User: What surface of the target does the binder cover? The target is a bacterial transcriptional repressor, possibly a single domain of it: MIEMNLENALNKHQIKPTSMRILVLKQLISSKSAMSLSDLEACFDRVDKTTLYRTLKTFEEKKLIHSIEDGTGSLKYAMCEENCNCEPQDQHIHFHCSVCEETFCFMKSKIPSTNIPSGFKVTSATMVYTGVCPNCES

The starting binder is this 84-residue minibinder: SPEEEAQEAVRDLLDAIRAVNREMERAERNGSLTISFLEERFFRLDDAYLRYEQALPPGQRPEEAEREFDRADRRLFRYMFRNQ

Structure prediction before any mutation:
């Protein structure tokens, strides 16, 4: 049943559900925080980094996942919301914990609207808080 | 040319499928189907399939290549997920 749900998610996004893609998607879904390419690499005993990267780009292109610049110098990836079109109004807030280095997606926290000078058109917005997550609070 | 690149991608995919099939048959006989062995074949097959997808639009993909890929990929899948 879990494997059937993974196949359905890939098919919904017009991605052929190959075994490798199901395995990669399984790792992304099972993680509570965003994963870097290196994090995903560590999930496999044998992996071709270039193939893994290309798989993530395909998932991103088909709007199954999104990438996060969290200030660490490494791009991280997380699942999109079911109805996300990856437009500025669909962008949500992310949180980077400076203690455990995990990056969380606050799916219900949208980036606040702000006044933009006349004539400027917004095509993308990001907001990343850096701080200490509940698990790392002493 | 685009047509030559498409023909190469199909040939490379079929070659990768056939190589993986031979390696799987050998490993099944020898009892050497480890997670590492399966993962390596998943990535090799999927790399070839990705290049093939990039070279050929969905409507131009040979049915034989699709069937042979699906058969090989499903074989690997059965071993990876049979105990879950």
């Amino acid at each position: 049943m879990i494997e059937m749900n993974l196949e359905n998610a890939l098919n919904k996004h017009q991605i052929k559900p190959t075994s490798m893609r199901i395995l990669v998607l399984k790792q992304l879904i099972s993680s509570k925080s965003a994963m870097s390419l290196s994090d995903l690499e560590a999930c496999f005993d044998r992996v071709d980094k270039t193939t893994l990267y290309r798989t993530l780009k395909t998932f991103e292109e088909k709007k199954l996942i999104h990438s996060i610049e969290d200030g660490t110098g490494s791009l991280k990836y997380a699942m999109c919301e079911e109805n996300c079109n990856c437009e500025p109004q669909d962008q949500h807030i992310h949180f980077h914990c400076s203690v455990c280095e995990e990056t969380f997606c606050f799916m219900k926290s949208k980036i606040p609207s702000t006044n933009i000078p006349s004539g400027f058109k917004v095509t993308s917005a990001t907001m990343v808080y850096t701080g200490v997550c509940p698990n790392c609070e002493s | 040319s685009p047509e030559e690149e498409a023909q190469e991608a199909v040939r490379d995919l079929l070659d990768a499928i056939r190589a993986v099939n031979r390696e799987m048959e050998r490993a099944e006989r020898n009892g050497s189907l480890t997670i590492s062995f399966l993962e390596e074949r998943f990535f090799r097959l999927d790399d070839a399939y990705l290049r093939y997808e990039q070279a050929l639009p969905p409507g131009q993909r040979p049915e034989e290549a699709e069937r042979e890929f699906d058969r090989a990929d499903r074989r690997l899948f059965r071993y990876m997920f049979r105990n879950q």

Expert: It covers a patch running from target K16 to L23, the neighboring F44 to V47, and the helix carrying T51 and R54. Nonpolar M20, L23 and F44 lie beside positively charged K16, R21 and R46, and the binder meets them with its second and third helices. All structures here are computer models, and every effect on binding is a prediction from assessing them, with nothing measured.

User: Can the binder mutations E39→D and Y49→H be regarded as beneficial?

Expert: No, they are predicted to be detrimental. Binder E39 lies against target F44 and hydrogen-bonds to the backbone of D45 and R46, whereas the shorter aspartate only rests on R46. H49 gives up the tyrosine's packing against target K16. The binder also shifts, pulling its F42 off target S19 and L23. Either mutation could be responsible, and the starting design remains the current lead.

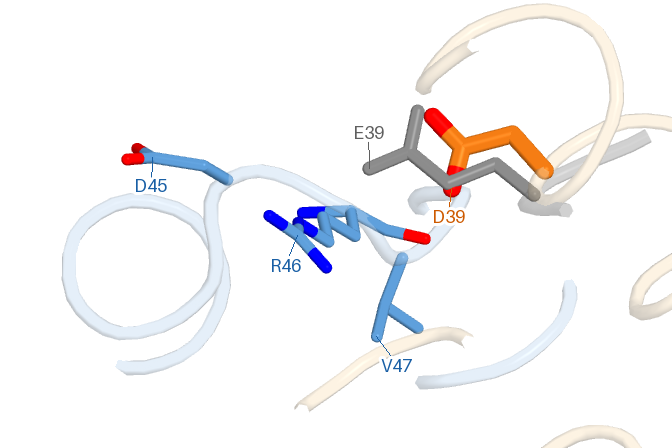
E39→D near target D45, R46 and V47, with the old side chain gray, the new one orange and target residues blue. In every panel, a dashed line is a polar contact in that particular model; the discussion ignores those that don't recur across predictions.

User: Rate E39→Q with F77→H.

Expert: Most likely neutral for predicted binding, so neither is kept. Glutamine has glutamate's length and preserves the F44 contact and backbone hydrogen bonds, without a negative charge beside target D45. H77 still meets target S19 but loses E3 and I22. A gain and a loss may cancel, or both may be small.

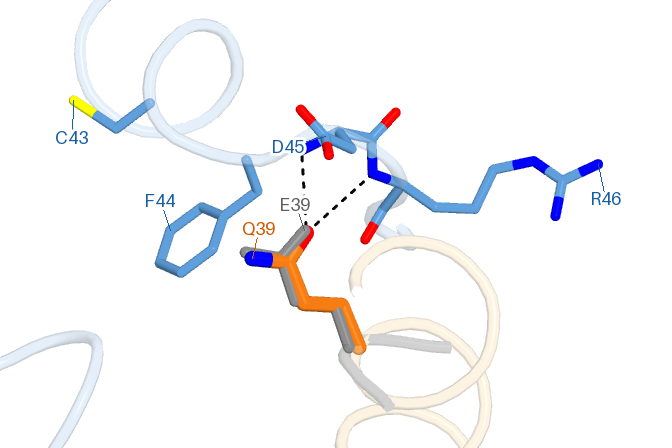
E39→Q beside target F44, D45 and R46.

User: Would I35→W, F43→Q, D46→E and D73→S tighten or loosen the grip?

Expert: Loosen it greatly, the models predict. The variant has no reliable placement, so only the old contacts can be read. Binder D46 hydrogen-bonds to target T18 and pairs with R21, D73 hydrogen-bonds to S19, and F43 sits among M20, F44 and V47, while I35 only grazes D45. Changing the reach of the aspartates may break precisely spaced bonds, but no mutation is isolated.

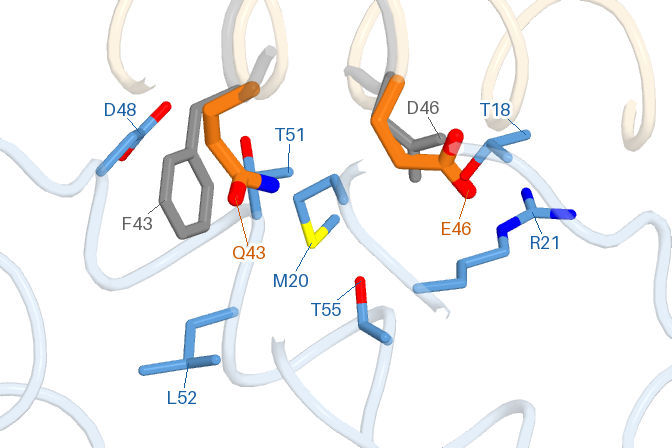
D46→E and F43→Q near target T18, M20, R21 and T51.

User: True or false: the variant with E40→T, Y49→R, F69→E and Q84→E binds about as well as the current lead.

Expert: False; its predicted binding is far worse, with no dependable pose. In the lead, binder E40 forms a salt bridge with target R46, Q84 hydrogen-bonds to K26, and Y49 and F69 flank K16. Aromatic rings suit a lysine's hydrocarbon stem, and an arginine there could repel its charged tip.

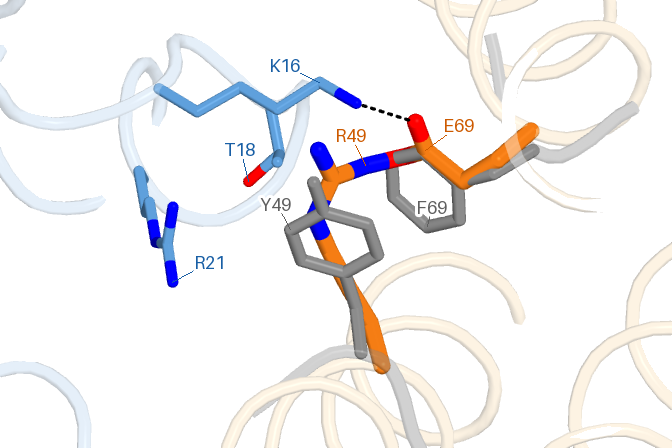
Y49→R and F69→E around target K16, T18 and R21.

User: Determine whether binding rises after R51→L, E53→K, F81→L and Q84→F.

Expert: No, it is expected to fall sharply, and the placement becomes uncertain. Removing binder R51 should ease repulsion from target R54, but E53→K turns a salt-bridge partner of R21 into a like charge, a plausible cost. The mutations also alter F81, which rests on target E3 and L23, and remove the side chain that bonds to K26.

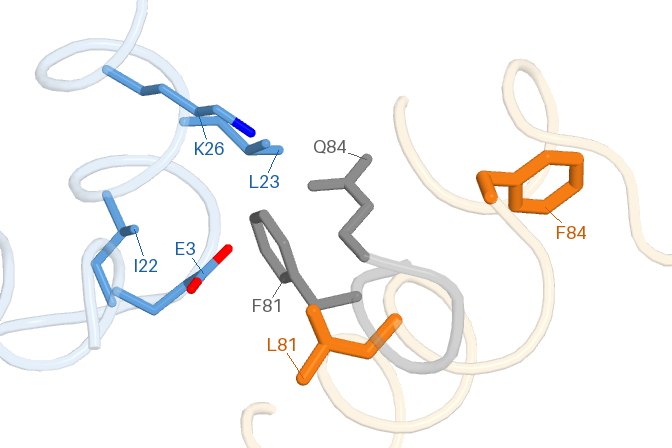
F81→L and Q84→F near target E3, L23 and K26.

User: Is the pair D70→R and D73→Q beneficial for engaging the target?

Expert: No, the prediction is strongly detrimental, without a trustworthy pose. Binder D70 pairs with target K16, which arginine would repel. D73 bonds to both the side chain and backbone of target S19 at the start of a helix, a classic site for aspartate that the longer, neutral glutamine may fit poorly.

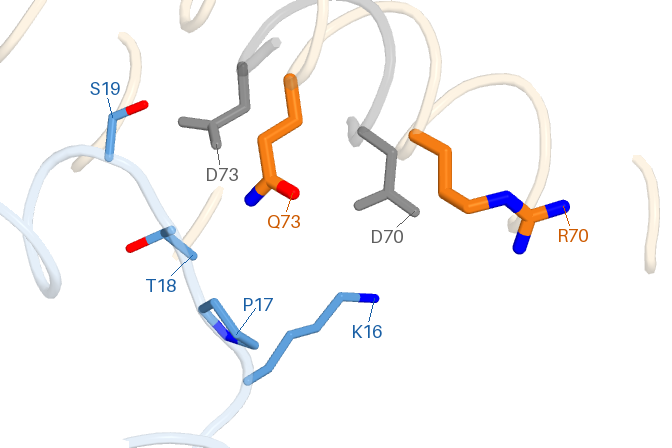
D70→R and D73→Q beside target K16, T18 and S19.

User: How would you rate R44→I, L50→M, Y79→L and F81→E?

Expert: Probably neutral, going by the models, so the lead stays. Binder positions 44 and 79 make no lasting target contact before or after. M50 settles against target T51 and R54, which leucine only brushes, while E81 trades packing on E3 and L23 for a like charge near E3. These effects may offset each other.

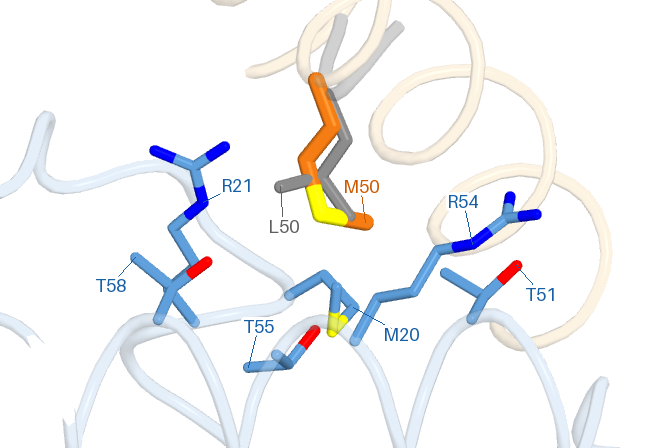
L50→M near target T51, R54 and T55.

User: Do E39→D, F42→M, F43→L and D73→M tighten or loosen the hold?

Expert: They loosen the predicted hold severely, and no convincing pose emerges. Binder F42 covers target S19, M20 and L23, next to F43. Both rings go, position 39 is shortened again, and methionine cannot reproduce the side-chain hydrogen bonding of D73 to S19. The blame cannot be divided.

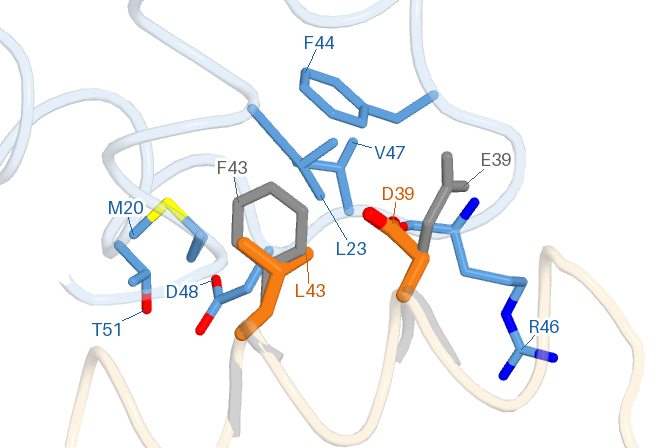
F43→L and E39→D near target M20, F44, R46 and V47.

User: Claim: E39→A, E40→D, E53→T and E66→Q leave the variant level with the current lead. True?

Expert: False; it is computed to bind much worse, and cannot be placed with confidence. Binder E40, E53 and E66 form salt bridges with target R46, R21 and K16, respectively. Shortening the first and neutralizing the others probably erodes that charge matching, while A39 is unlikely to reach F44.

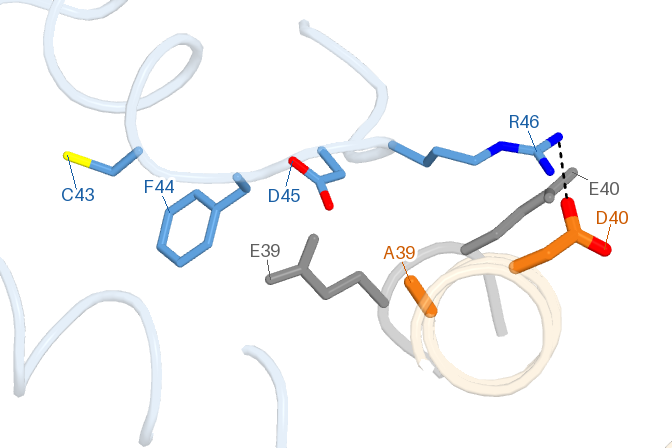
E39→A and E40→D beside target F44, D45 and R46.

User: Does binding rise with S36→R, F43→K, E68→A and D73→Y?

Expert: No, predicted binding drops steeply, and the binder sits in a different place. K43 pairs with target E61, and Y73 lies on T50 and R54 instead of bonding to S19. R36 and A68 make no stable contact. A charge aimed at the nonpolar patch and a ring replacing D73 could each disfavor the original arrangement.

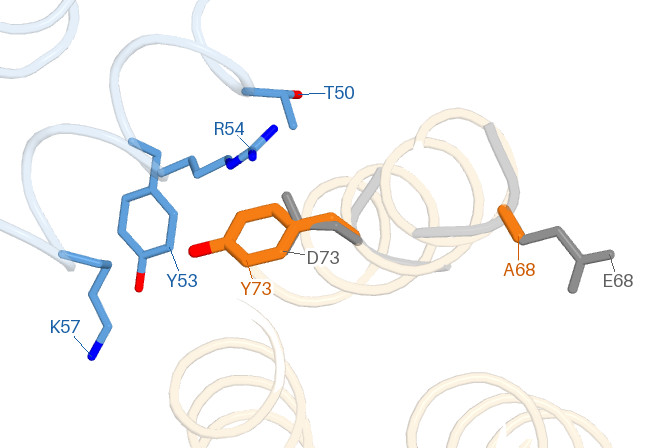
D73→Y and E68→A, with target T50, Y53, R54 and K57.

User: Can I35→R with D70→Q be counted as beneficial?

Expert: No, the pair is predicted to be inconsequential and is not adopted. Where isoleucine only skims target D45, R35 forms a salt bridge with it and hydrogen-bonds to the C43 backbone. However, Q70 loses the salt bridge to target K16, and binder F69 slips off that lysine too. One edge seems to gain what the other loses.

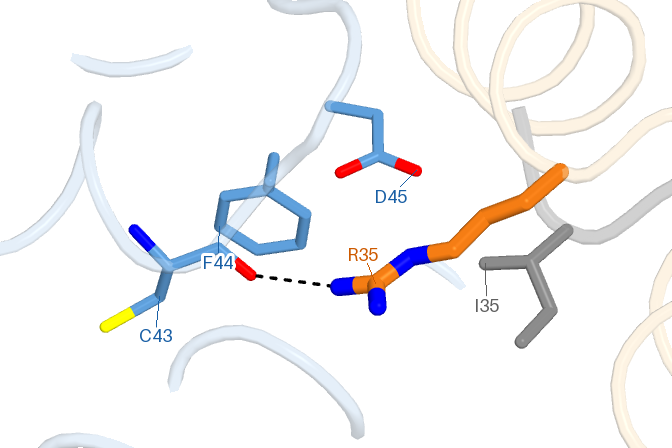
I35→R next to target C43, F44 and D45.

User: Rate S36→D, R51→F, E66→I and D70→E.

Expert: Most likely very harmful, according to the prediction, which finds no secure pose. Binder S36 lies at the edge of target D45 and R46, so aspartate could meet a like charge. Target K16 loses its partner E66 while its partner D70 is lengthened. Any relief from removing binder R51 near R54 appears insufficient.

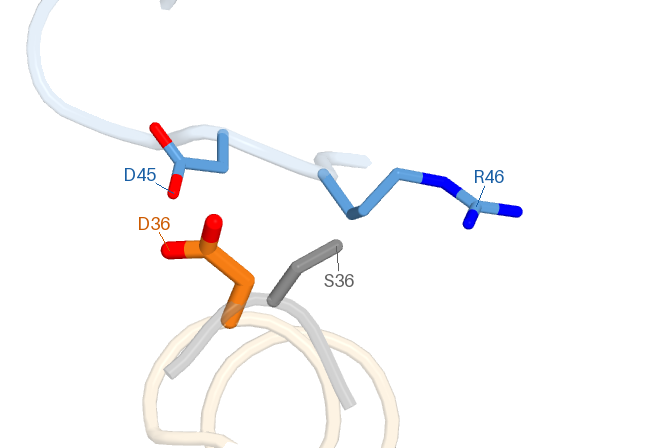
S36→D near target D45 and R46.

User: Would S36→A, E39→Y, F77→W and M80→Y tighten or loosen the grip?

Expert: Tighten it, by prediction, and this variant becomes the current lead. Binder Y39 gives up the backbone hydrogen bonds but spans target F44 and L23. W77 keeps the phenylalanine's contacts and adds L23, and Y80 rests against L23, which methionine hardly reaches. A36 only grazes D45, and binder E40 loses its packing against R46. The rings closing around L23 suggest better burial of nonpolar surface, though no single mutation can take the credit.

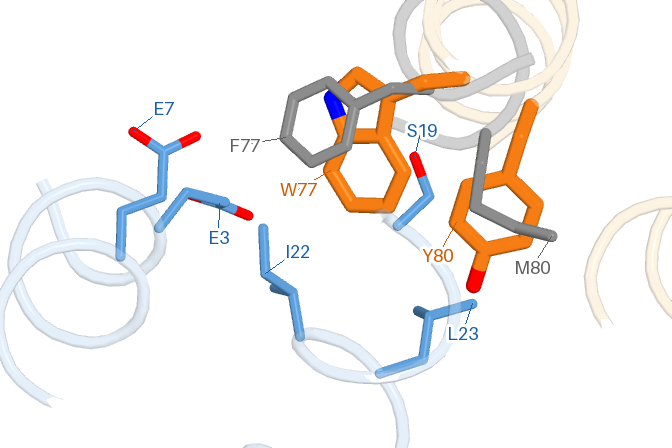
F77→W and M80→Y near target S19, I22 and L23.

User: True or false: adding F43→A and F81→L leaves binding about equal to the current lead's.

Expert: False; the variant is predicted to bind better, and takes over as lead. Binder A43 keeps target V47 and T51 but loses M20, F44 and L52, while position 81 has no steady contact with either side chain. Binder A36 now packs against target D45, Y39 against V47 and E40 against R46, although D46 packs less on R21. The smaller residue may let the helix seat more snugly beside Y39, but the two mutations are not tested separately on this lead.

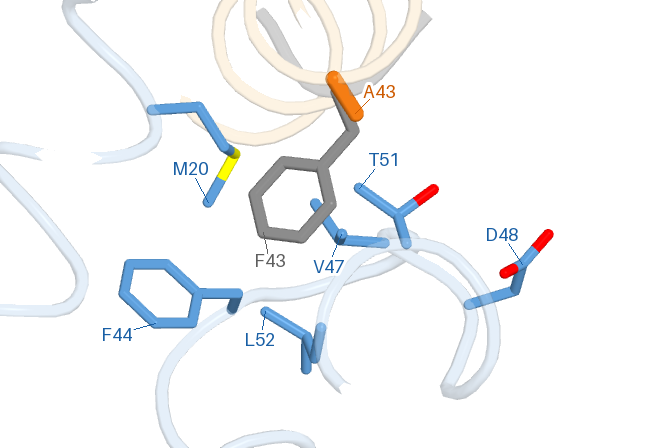
F43→A facing target M20, F44, V47 and T51.

User: Determine whether M24→Q and Q60→E raise binding.

Expert: No, it stays flat in the models, and the lead is unchanged. Neither position, in the binder's first helix and a loop, holds a target contact before or after. Elsewhere, binder F37 gains target R46, while Y39 leaves V47 and E40 loses its salt bridge. Direct contacts do not explain those shifts.

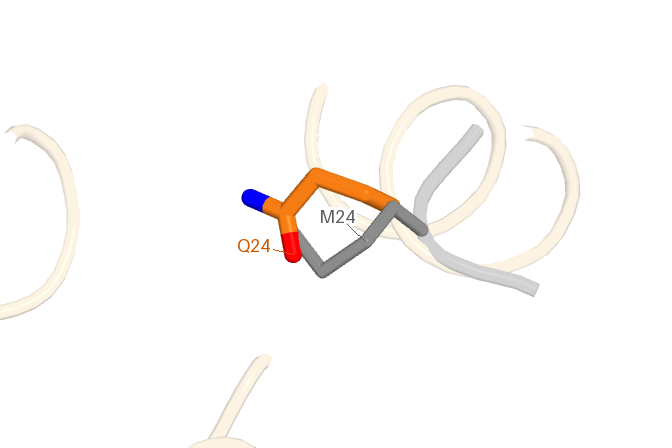
M24→Q, with no target residue close enough to draw.

User: Can Y39→F, E53→Y, E66→R and D73→L be regarded as beneficial?

Expert: No, they are expected to be highly detrimental, leaving no credible pose. Phenylalanine keeps the ring that covers target L23, F44 and V47, so the polar losses are likelier causes. Y53 cannot form the salt bridge to R21, R66 would repel K16, and the L73 side chain cannot hydrogen-bond to S19.

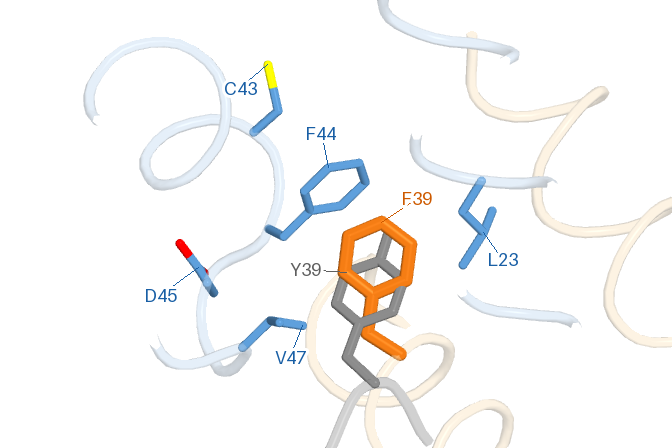
Y39→F near target L23, F44 and V47.

User: Rate Q7→R with R44→M.

Expert: Neutral, most likely, in predicted binding, so they are dropped. Neither binder position engages the target consistently with its old or new side chain, which probably explains the indifference.

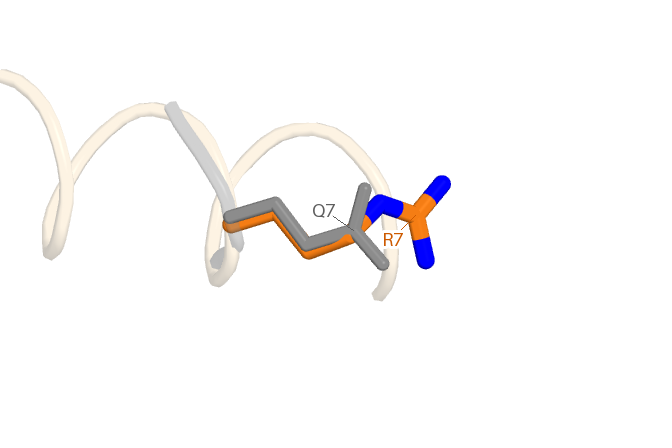
Q7→R, with no target residue near enough to show.

User: Would L50→A and L81→F tighten or loosen the grip?

Expert: Likely neither, as modelled, so the lead stands. Binder A50 still touches target R54 as leucine does, F81 reaches E3, and D46 gains a salt bridge to R54. These added contacts bring no clear benefit. Since restoring F81 here changes little, F43→A looks the likelier source of the earlier gain.

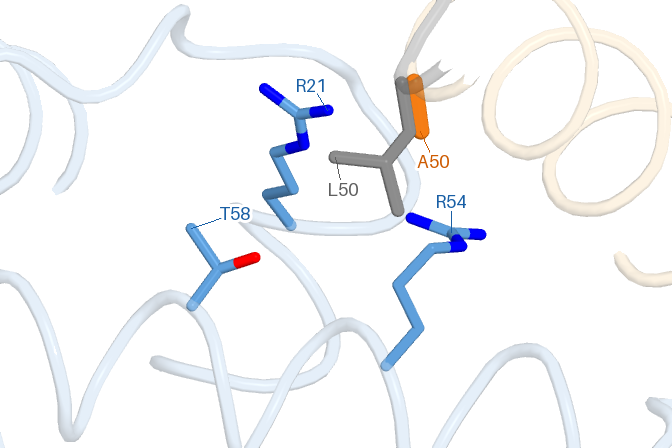
L50→A near target R21, R54 and T58.

User: Which design is best overall, and what does this target want from a binder?

Expert: The best carries S36→A, E39→Y, F43→A, F77→W, M80→Y and F81→L. It has a confidently modelled interface and far better predicted binding than the start: SPEEEAQEAVRDLLDAIRAVNREMERAERNGSLTIAFLYERFARLDDAYLRYEQALPPGQRPEEAEREFDRADRRLWRYYLRNQ

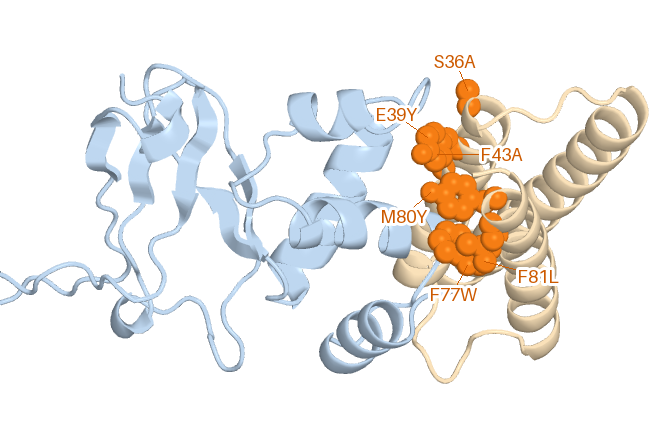
The final complex, with the target pale blue, the binder pale orange and side chains that differ from the start as orange spheres.

The predictions favor aromatic residues at binder positions 39, 42, 77 and 80 around target L23 and its nonpolar neighbors, with a small alanine at 43 against V47 and T51. Binder Y49 and F69 supply rings beside target K16.

They also favor keeping acids opposite the target's positive charges: binder E40 for R46, D46 and E53 for R21, D47 for R54, and E66 and D70 for K16. Binder D46 and D47 additionally hydrogen-bond to target T18 and T51, and D73 to S19. Every variant replacing D73 fares far worse, although always alongside other mutations.

Binder positions 44, 50 and 81 appear tolerant. The models argue against replacing D73, placing positive charges opposite target K16 or R21, shortening position 39 to aspartate, or removing several salt bridges at once.